# An antibody Fv against A-type ATP synthase subunit F

The target is subunit F of an A-type ATP synthase from the Asgard archaea.

Target sequence: MKITAVADEDTVLGLKLAGVNETYIVNTPLEAESKIRELSTRSDVGLIIITEQLGSKIRKLIQDIIRKGVPIILEIPDKTGALKEAEDPIRELVKKAVGVDIKIGKHR

The site spans a strand (T23 to V26), a loop (N27, T28) and two helical stretches, L30 to E38 and K57 to D64. Along them, charged side chains mingle with hydrophobic ones such as Y24, L30 and L61.

Starting design: VH: EVKLEESGGGLVQPGGSMKLSCVASRFFSKFLARNWVRQSPEKGLEWVAQIKDKSDNYATHYAESVKGRFTISRDDSKSSVYLQMNNLRAEDTGIYYCTGAAFENWGQGTLVTVSA VL: DIVMTQAAPSVPVTPGESVSISCRSSKSFDPSKPYTYVYWFLQRPGQSPQLLIYRASDRYSGVPDRFSGSGSGTAFTLRISRVEAEDVGVYYCMQDQHLPITFGAGTKLELK

Folding the sequences together gives this model.
Amino acid sequence: MKITAVADEDTVLGLKLAGVNETYIVNTPLEAESKIRELSTRSDVGLIIITEQLGSKIRKLIQDIIRKGVPIILEIPDKTGALKEAEDPIRELVKKAVGVDIKIGKHR
Amino acid sequence: EVKLEESGGGLVQPGGSMKLSCVASRFFSKFLARNWVRQSPEKGLEWVAQIKDKSDNYATHYAESVKGRFTISRDDSKSSVYLQMNNLRAEDTGIYYCTGAAFENWGQGTLVTVSA
Amino acid sequence: DIVMTQAAPSVPVTPGESVSISCRSSKSFDPSKPYTYVYWFLQRPGQSPQLLIYRASDRYSGVPDRFSGSGSGTAFTLRISRVEAEDVGVYYCMQDQHLPITFGAGTKLELK
């Protein structure tokens, strides 16, 4: 199951540095909605990471995905500086949200 | 501001070929689907083709009226989408727009005239 | 294919009045889905279409609040309160719930 992210450019950069490899840069809530609609139909996607600001603009879609149980939605804060500095905050956020320690992929 | 600019339209004979181009500003996301929509007095606005992004292997979809004659493609390194049009018919005459996945951005359009 | 029908080809209006433009789909959109992907566009003379309403009722960024969308199932309405001269043009509905994406034939808003 793949971990994916949909966010602004700065947040995507931080998520890439933290080891999230399938990332999508979007500039508007409508673009985010379009990408989330596509990702939610993929059977190989287990987790979608999205920023809280983008998620707030597509709340009904996110709630529908949560109700169906897969993929798991993780909403993260919009501040990208903390993400750029360490990978451990992302793992702790994922762990808190889903109740298990999920290994985030690394390019090494 | 995101900008889309279509080009490549003009006059072409029935049965002829033409390739349209659409270039997007560098702020336009390569992670989203792109569409061609055409407009004529007789049919109004008509969706023509869509190409998905890399995550969907650039999957393509076509209106039945153009399937087999038109090919949509993209080059993300040039922020561009293309429409190759073959075996053109009079009914293909119209203004061709490129749009993003959510239809929030439209170019100015390029006129295609298919006439003998 | 889902046919989007705008029964009125034109609607005359006096500035300051309110008007409604109707659009009907040939197939009912499932109300259990989180959103209904019906859109409204304005095309002013000599311009490209511009997005006004998405998800049947959500106003696009920068669109004045005198524009509103409503509807569900098969019946959708764009309402324009206090019409201004710059609102003149052709209004199109569109659905992006199912491929192929389909547009209505348009409704021209004309000043009396």

H: and L: mark the binder's heavy and light chains, and unprefixed residues belong to the target. Numbering runs sequentially along each chain, following no antibody scheme. All structures and effects on binding are computed predictions, not laboratory measurements.

## CDR-L1 and CDR-H1

Round 1 combines L:Y35D and L:Q97D. L:Y35 lies against I58, K60 and L61 and hydrogen-bonds to the K60 backbone, while L:Q97 grazes R37. Predicted affinity falls sharply, and the starting design is kept. No reliable pose emerges. Aspartate probably cannot cover the nonpolar surface that the ring does, though either mutation could be responsible.

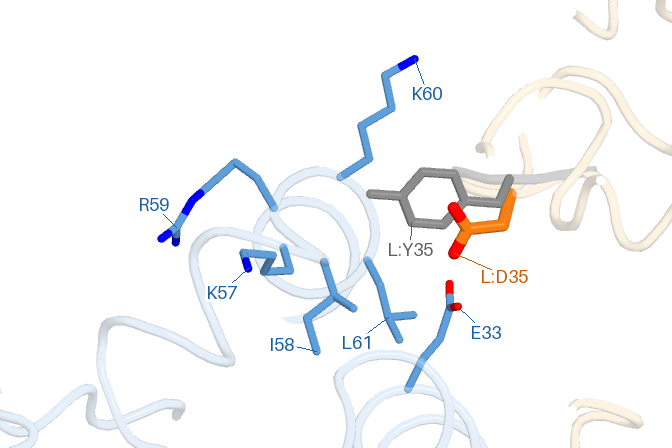
L:Y35D overlaid on the earlier pose near I58, K60 and L61, with the old side chain gray, the new one orange and target residues blue. These views use one predicted model apiece and draw its polar contacts as dashes; the text counts only contacts that most of the models share.

Round 2 introduces H:F28V, H:F31D and L:P34L. H:F28 has no stable contact, H:F31 rests on Y24 and I25 and bonds to K35 through its backbone, and L:P34 touches K60, L61 and D64. For predicted binding, the trio is beneficial, and it becomes the best design so far. H:D31 keeps Y24 and K35 and adds a hydrogen bond to the I25 backbone. H:V28 brushes N27 and E31, and L:L34 meets D64. Nearby, H:R26 and H:S29 gain backbone bonds and H:L32 reaches S34, although H:K52 loses its salt bridge to E38. A better-seated CDR-H1 may explain the gain, but no mutation is tested alone.

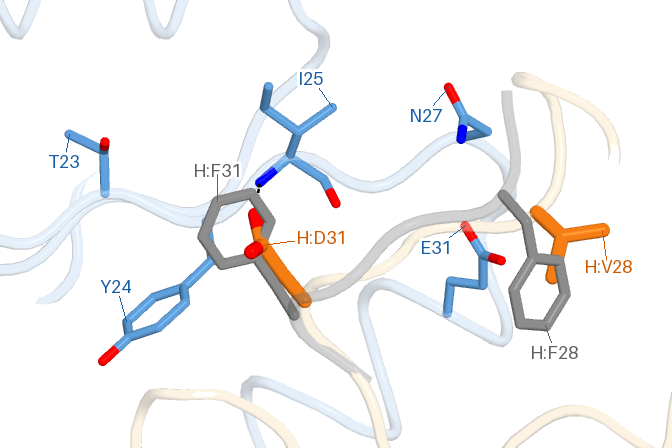
H:F31D and H:F28V beside Y24, I25, N27 and E31.

Round 3 tries H:V28Y, H:E104Y and L:Y37D. H:V28 skims N27 and E31, and L:Y37 leans on R37. H:E104, in CDR-H3, hydrogen-bonds to T28 and touches L30, close to the like-charged E31. In the prediction, this mutant looks like a long step backward and is dropped. H:Y104 bonds to E31 and L:D37 forms a salt bridge with R37, but H:Y28 finds no steady partner, and the contacts just gained by H:R26, H:S29 and H:L32 vanish. Attractive new pairs apparently cannot make up for a disturbed CDR-H1.

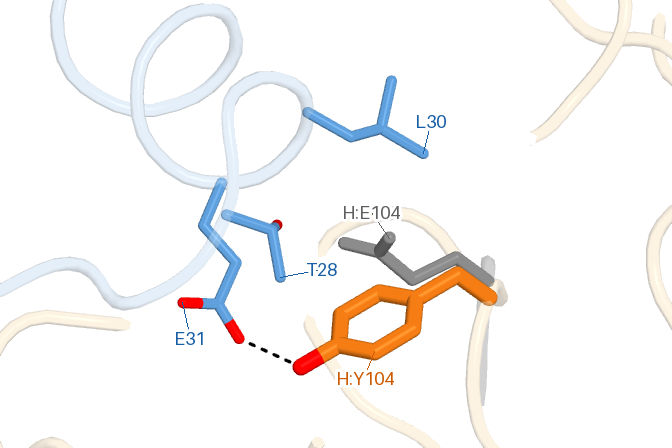
H:E104Y among T28, L30 and E31.

## Around Y24, L30 and K35

Round 4 pairs H:S55H with L:Y60L. H:S55, in CDR-H2, touches Y24 and hydrogen-bonds to K35, and L:Y60, in CDR-L2, covers L30. Modelled affinity is essentially unchanged, and the pair is not adopted. H:H55 contacts E22 and Y24 without bonding to K35, and L:L60 still covers L30. The H:K52 salt bridge returns while a few other contacts lapse, so gains and losses may cancel.

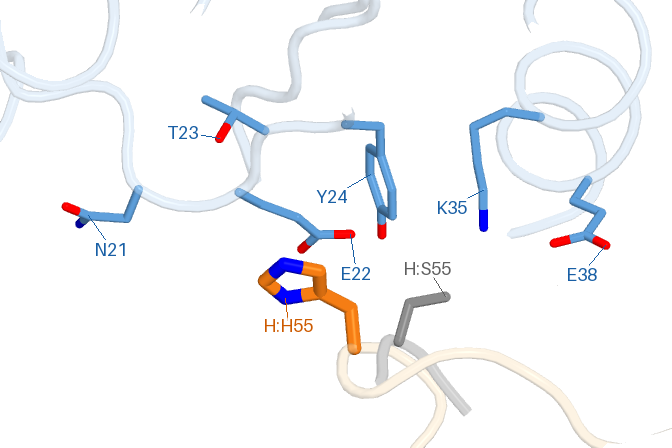
H:S55H near E22, Y24 and K35.

Round 5 makes H:V28T, H:L32A and L:Y37K. H:V28 lightly touches N27 and E31, H:L32 nestles against E31, S34 and K35, and L:Y37 rests on R37. For predicted binding, the set is very harmful and is discarded. The complex cannot be placed with confidence. Alanine plausibly leaves a gap against the helix, and lysine brings a positive charge beside R37.

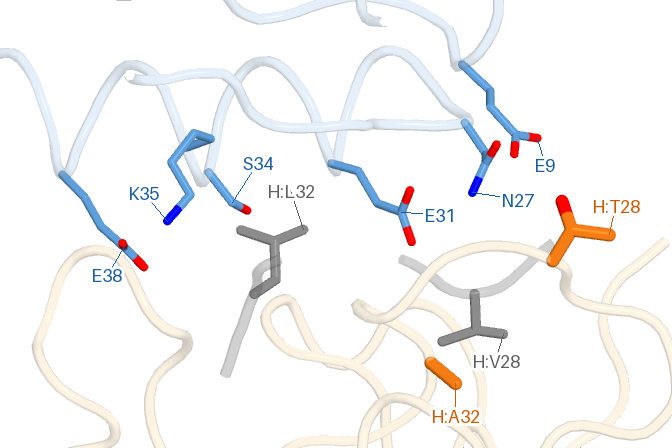
H:L32A and H:V28T overlaid on the earlier pose near N27, E31, S34 and K35.

Round 6 applies H:D31K, H:D53E and H:S55I. All three original residues engage K35: H:D31 through its backbone, H:D53 by a salt bridge and H:S55 by a hydrogen bond. This mutant looks far weaker in the model and is set aside. It has no dependable pose. A new positive charge, a longer acid and a lost hydroxyl could each upset the arrangement around K35.

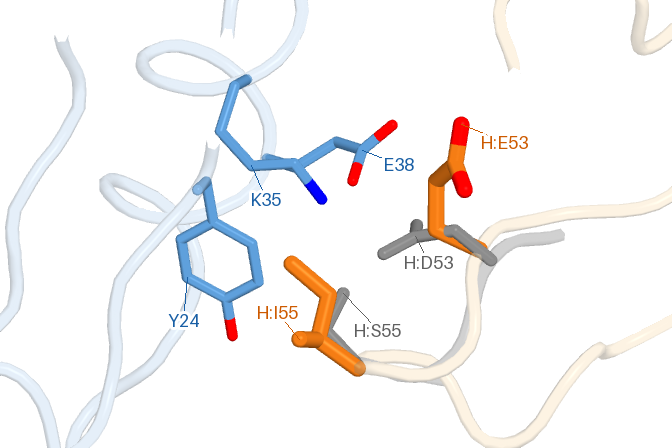
H:S55I and H:D53E overlaid on the earlier pose near Y24, K35 and E38.

Round 7 tests H:D53I, H:S55V and L:Y60F, replacing two polar partners of K35 and a tyrosine on L30. Expected affinity drops steeply, so none is retained. The pose is uncertain. Since L:60 accepts leucine in round 4, the likelier cause is that K35 now faces hydrocarbon in place of a carboxylate and a hydroxyl.

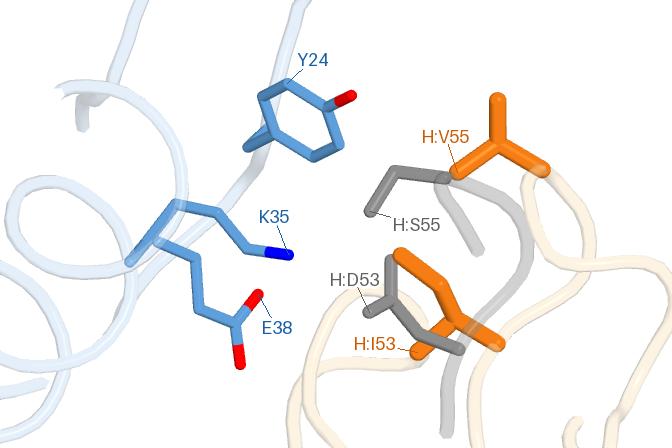
H:S55V and H:D53I with Y24, K35 and E38.

## The N27 loop and E38

Round 8 joins H:R26M and H:V28L. H:R26 bonds to N27 through its backbone, and H:V28 just reaches N27 and E31. For computed binding, the pair is detrimental and is left behind. H:L28 makes the same faint contacts, while H:M26 loses hold of N27. Methionine offers the same backbone groups, so a shift in the loop may be responsible.

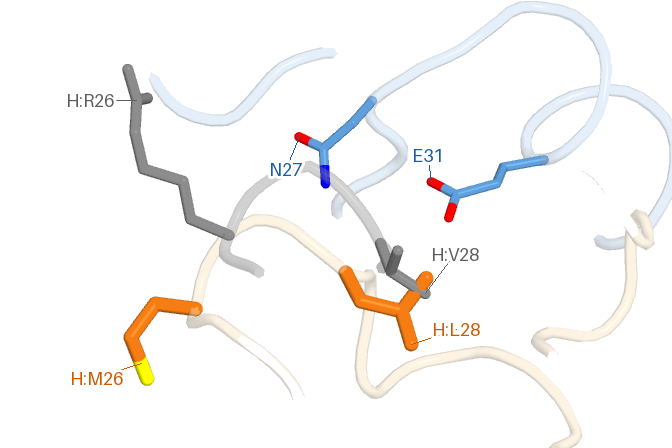
H:V28L and H:R26M beside N27 and E31.

Round 9 brings H:D56N and L:S32N. H:D56 sits near the like-charged E38, and L:S32 has no lasting target contact. The mutant looks like an improvement in the prediction and becomes the best design so far. H:N56 hydrogen-bonds to E38, while L:N32 stays clear of the target. The amide probably turns repulsion into attraction at almost the same size, although an indirect contribution from L:S32N cannot be excluded.

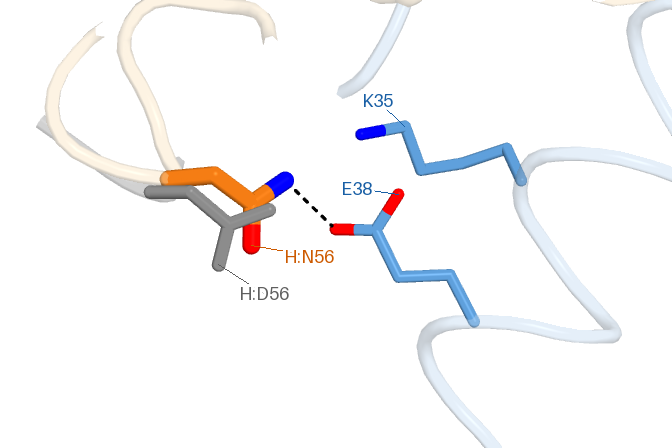
H:D56N next to K35 and E38.

## The charged helix from E33 to E38

Round 10 combines H:V28S, H:N56F and L:R55Y. H:V28 grazes N27 and E31, H:N56 bonds to E38, and L:R55, in CDR-L2, forms a salt bridge with E33. Predicted affinity is greatly reduced, and the round 9 design stays. No trustworthy pose is found, perhaps because two glutamates lose their partners at once.

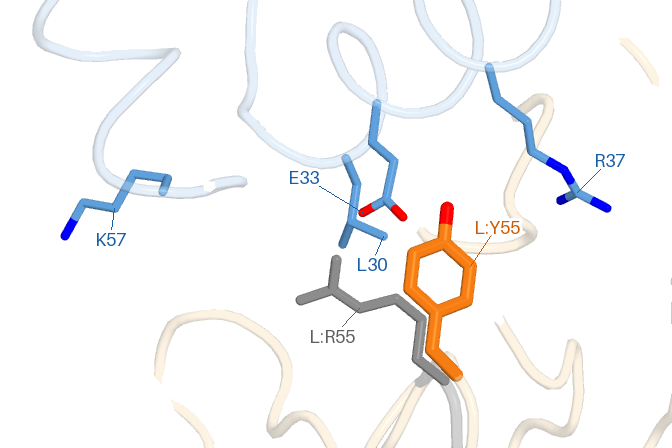
L:R55Y overlaid on the earlier pose near L30, E33, R37 and K57.

Round 11 makes H:D53F and L:R55H, at the residues paired with K35 and E33. For modelled binding, the combination is severely damaging and is not kept. The binder has no well-defined placement. Phenylalanine is uncharged, and histidine is shorter than arginine and mostly neutral, so both salt bridges are presumably gone.

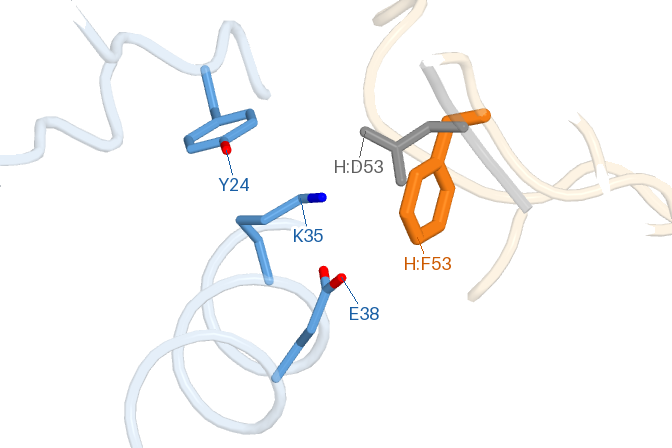
H:D53F facing Y24, K35 and E38.

Round 12 introduces H:S55G, L:Y54D and L:R55T. H:S55 touches Y24 and K35, the framework residue L:Y54 lies on L30, and L:R55 pairs with E33. This mutant looks like a major setback in the model and goes no further. Its pose is unresolved. Aspartate is a poor neighbor for L30, and threonine cannot balance the charge of E33, so either could contribute.

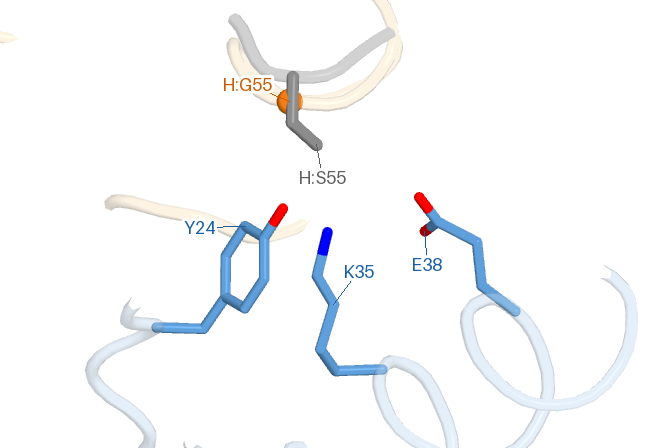
H:S55G overlaid on the earlier pose near Y24, K35 and E38.

Round 13 tries H:D53Y, H:N56V and L:Y37H. The outgoing residues bond to K35, E38 and E33 respectively, and L:Y37 also lies against R37. Computed affinity is much lower, and the mutations are dropped. No convincing pose remains. The likely cost is the simultaneous disruption of polar contacts along the helix.

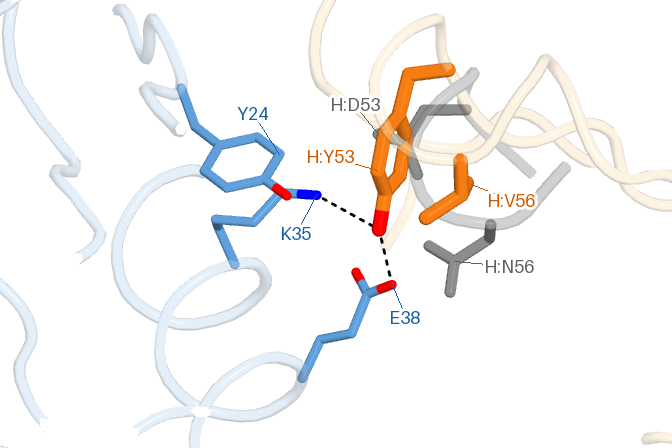
H:D53Y and H:N56V beside Y24, K35 and E38.

## Between the strand and the helix

Round 14 applies H:D31M, H:L32H and L:R55N. H:D31 contacts Y24, the I25 backbone and K35, H:L32 fits against E31, S34 and K35, and L:R55 pairs with E33. For predicted binding, the set is strongly unfavorable and is discarded. The model settles on no pose. Altered CDR-H1 packing and the missing charge opposite E33 are both plausible causes.

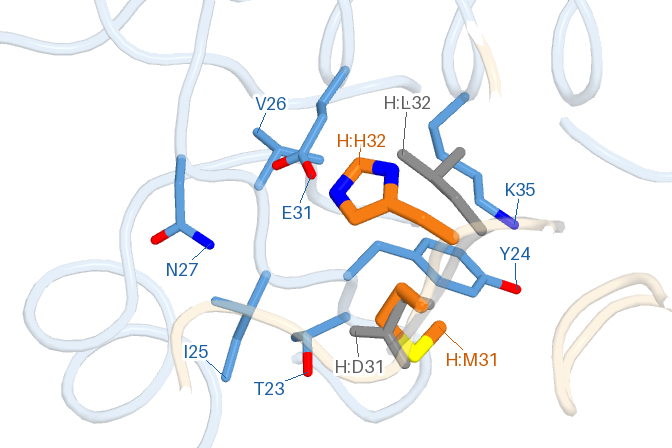
H:D31M and H:L32H overlaid on the earlier pose near Y24, I25, E31 and K35.

Round 15 pairs H:L32N with L:Y60H, changing the leucine against E31, S34 and K35 and the tyrosine over L30. The mutant looks like a step backward in the prediction and is not carried on. H:N32 contacts E31 and bonds to its backbone but no longer reaches S34 or K35, while L:H60 still touches L30. The new bond seems a poor trade for leucine's broader packing, though histidine may also suit L30 less well.

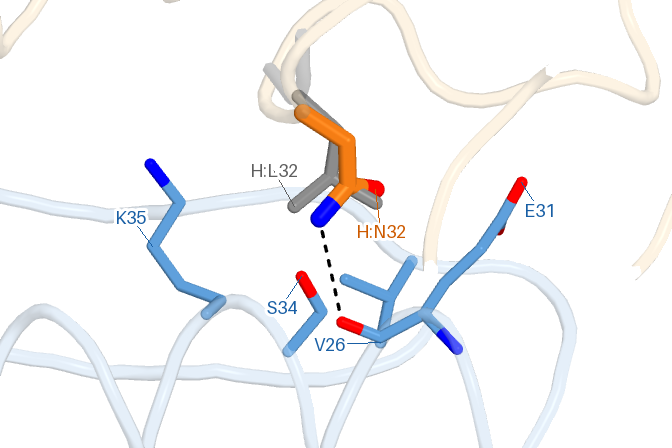
H:L32N beside E31, S34 and K35.

Round 16 tests H:V28L, H:D53N and L:Y37K. H:V28 brushes N27 and E31, H:D53 pairs with K35, and L:Y37 bonds to E33 and rests on R37. Expected affinity falls a long way, and the set is dropped. No credible pose is obtained. Asparagine keeps the shape of aspartate without the charge that K35 probably needs, and lysine may repel R37.

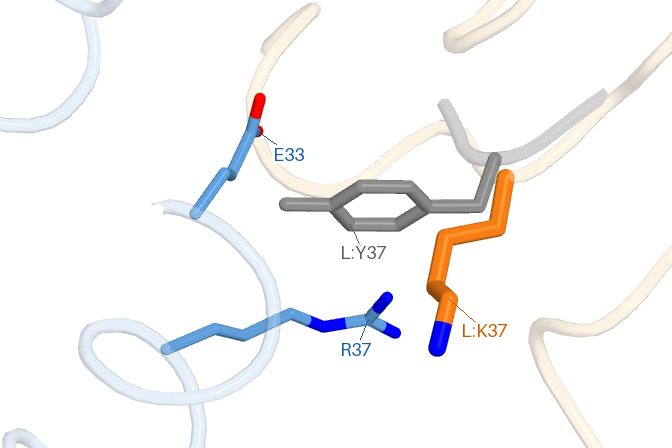
L:Y37K overlaid on the earlier pose near E33 and R37.

## The whole interface

The best design overall comes from round 9 and carries H:F28V, H:F31D, H:D56N, L:S32N and L:P34L. It is predicted to bind far better than the starting design, with a confidently modelled interface.

Final design: VH: EVKLEESGGGLVQPGGSMKLSCVASRFVSKDLARNWVRQSPEKGLEWVAQIKDKSNNYATHYAESVKGRFTISRDDSKSSVYLQMNNLRAEDTGIYYCTGAAFENWGQGTLVTVSA VL: DIVMTQAAPSVPVTPGESVSISCRSSKSFDPNKLYTYVYWFLQRPGQSPQLLIYRASDRYSGVPDRFSGSGSGTAFTLRISRVEAEDVGVYYCMQDQHLPITFGAGTKLELK

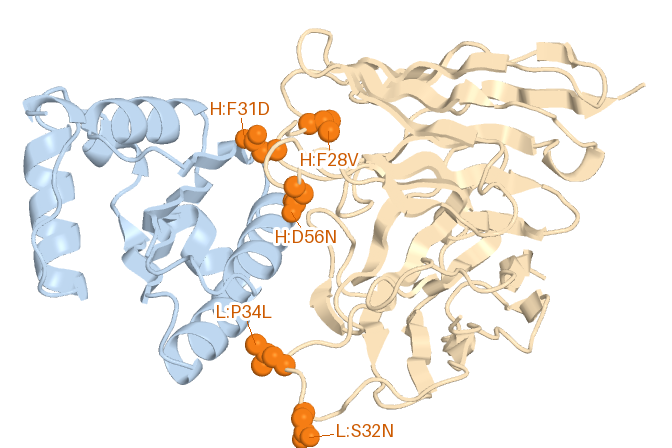
The final complex, with the target pale blue, the binder pale orange and side chains that differ from the start as orange spheres.

The predictions favor matching the central helix residue by residue: aspartate at H:53 for K35, arginine at L:55 for E33, a neutral amide at H:56 for E38, and tyrosine at L:37 for E33 and R37. Every variant altering H:53, L:55 or L:37 fares far worse, although each also carries other mutations.

They also favor a CDR-H1 that hydrogen-bonds along I25 and N27, with valine at H:28, aspartate at H:31 and leucine at H:32 against the helix. L30 is best met by nonpolar surface from H:A102, L:Y54 and L:Y60, while L:L34 and L:Y35 cover the K60 to D64 stretch. There appears to be some latitude at H:55 and L:60, where histidine and leucine are tolerated together.

The changes to avoid, on these predictions, are removing either salt bridge, placing a like charge beside E38 or R37, and giving up broad packing for a single polar contact.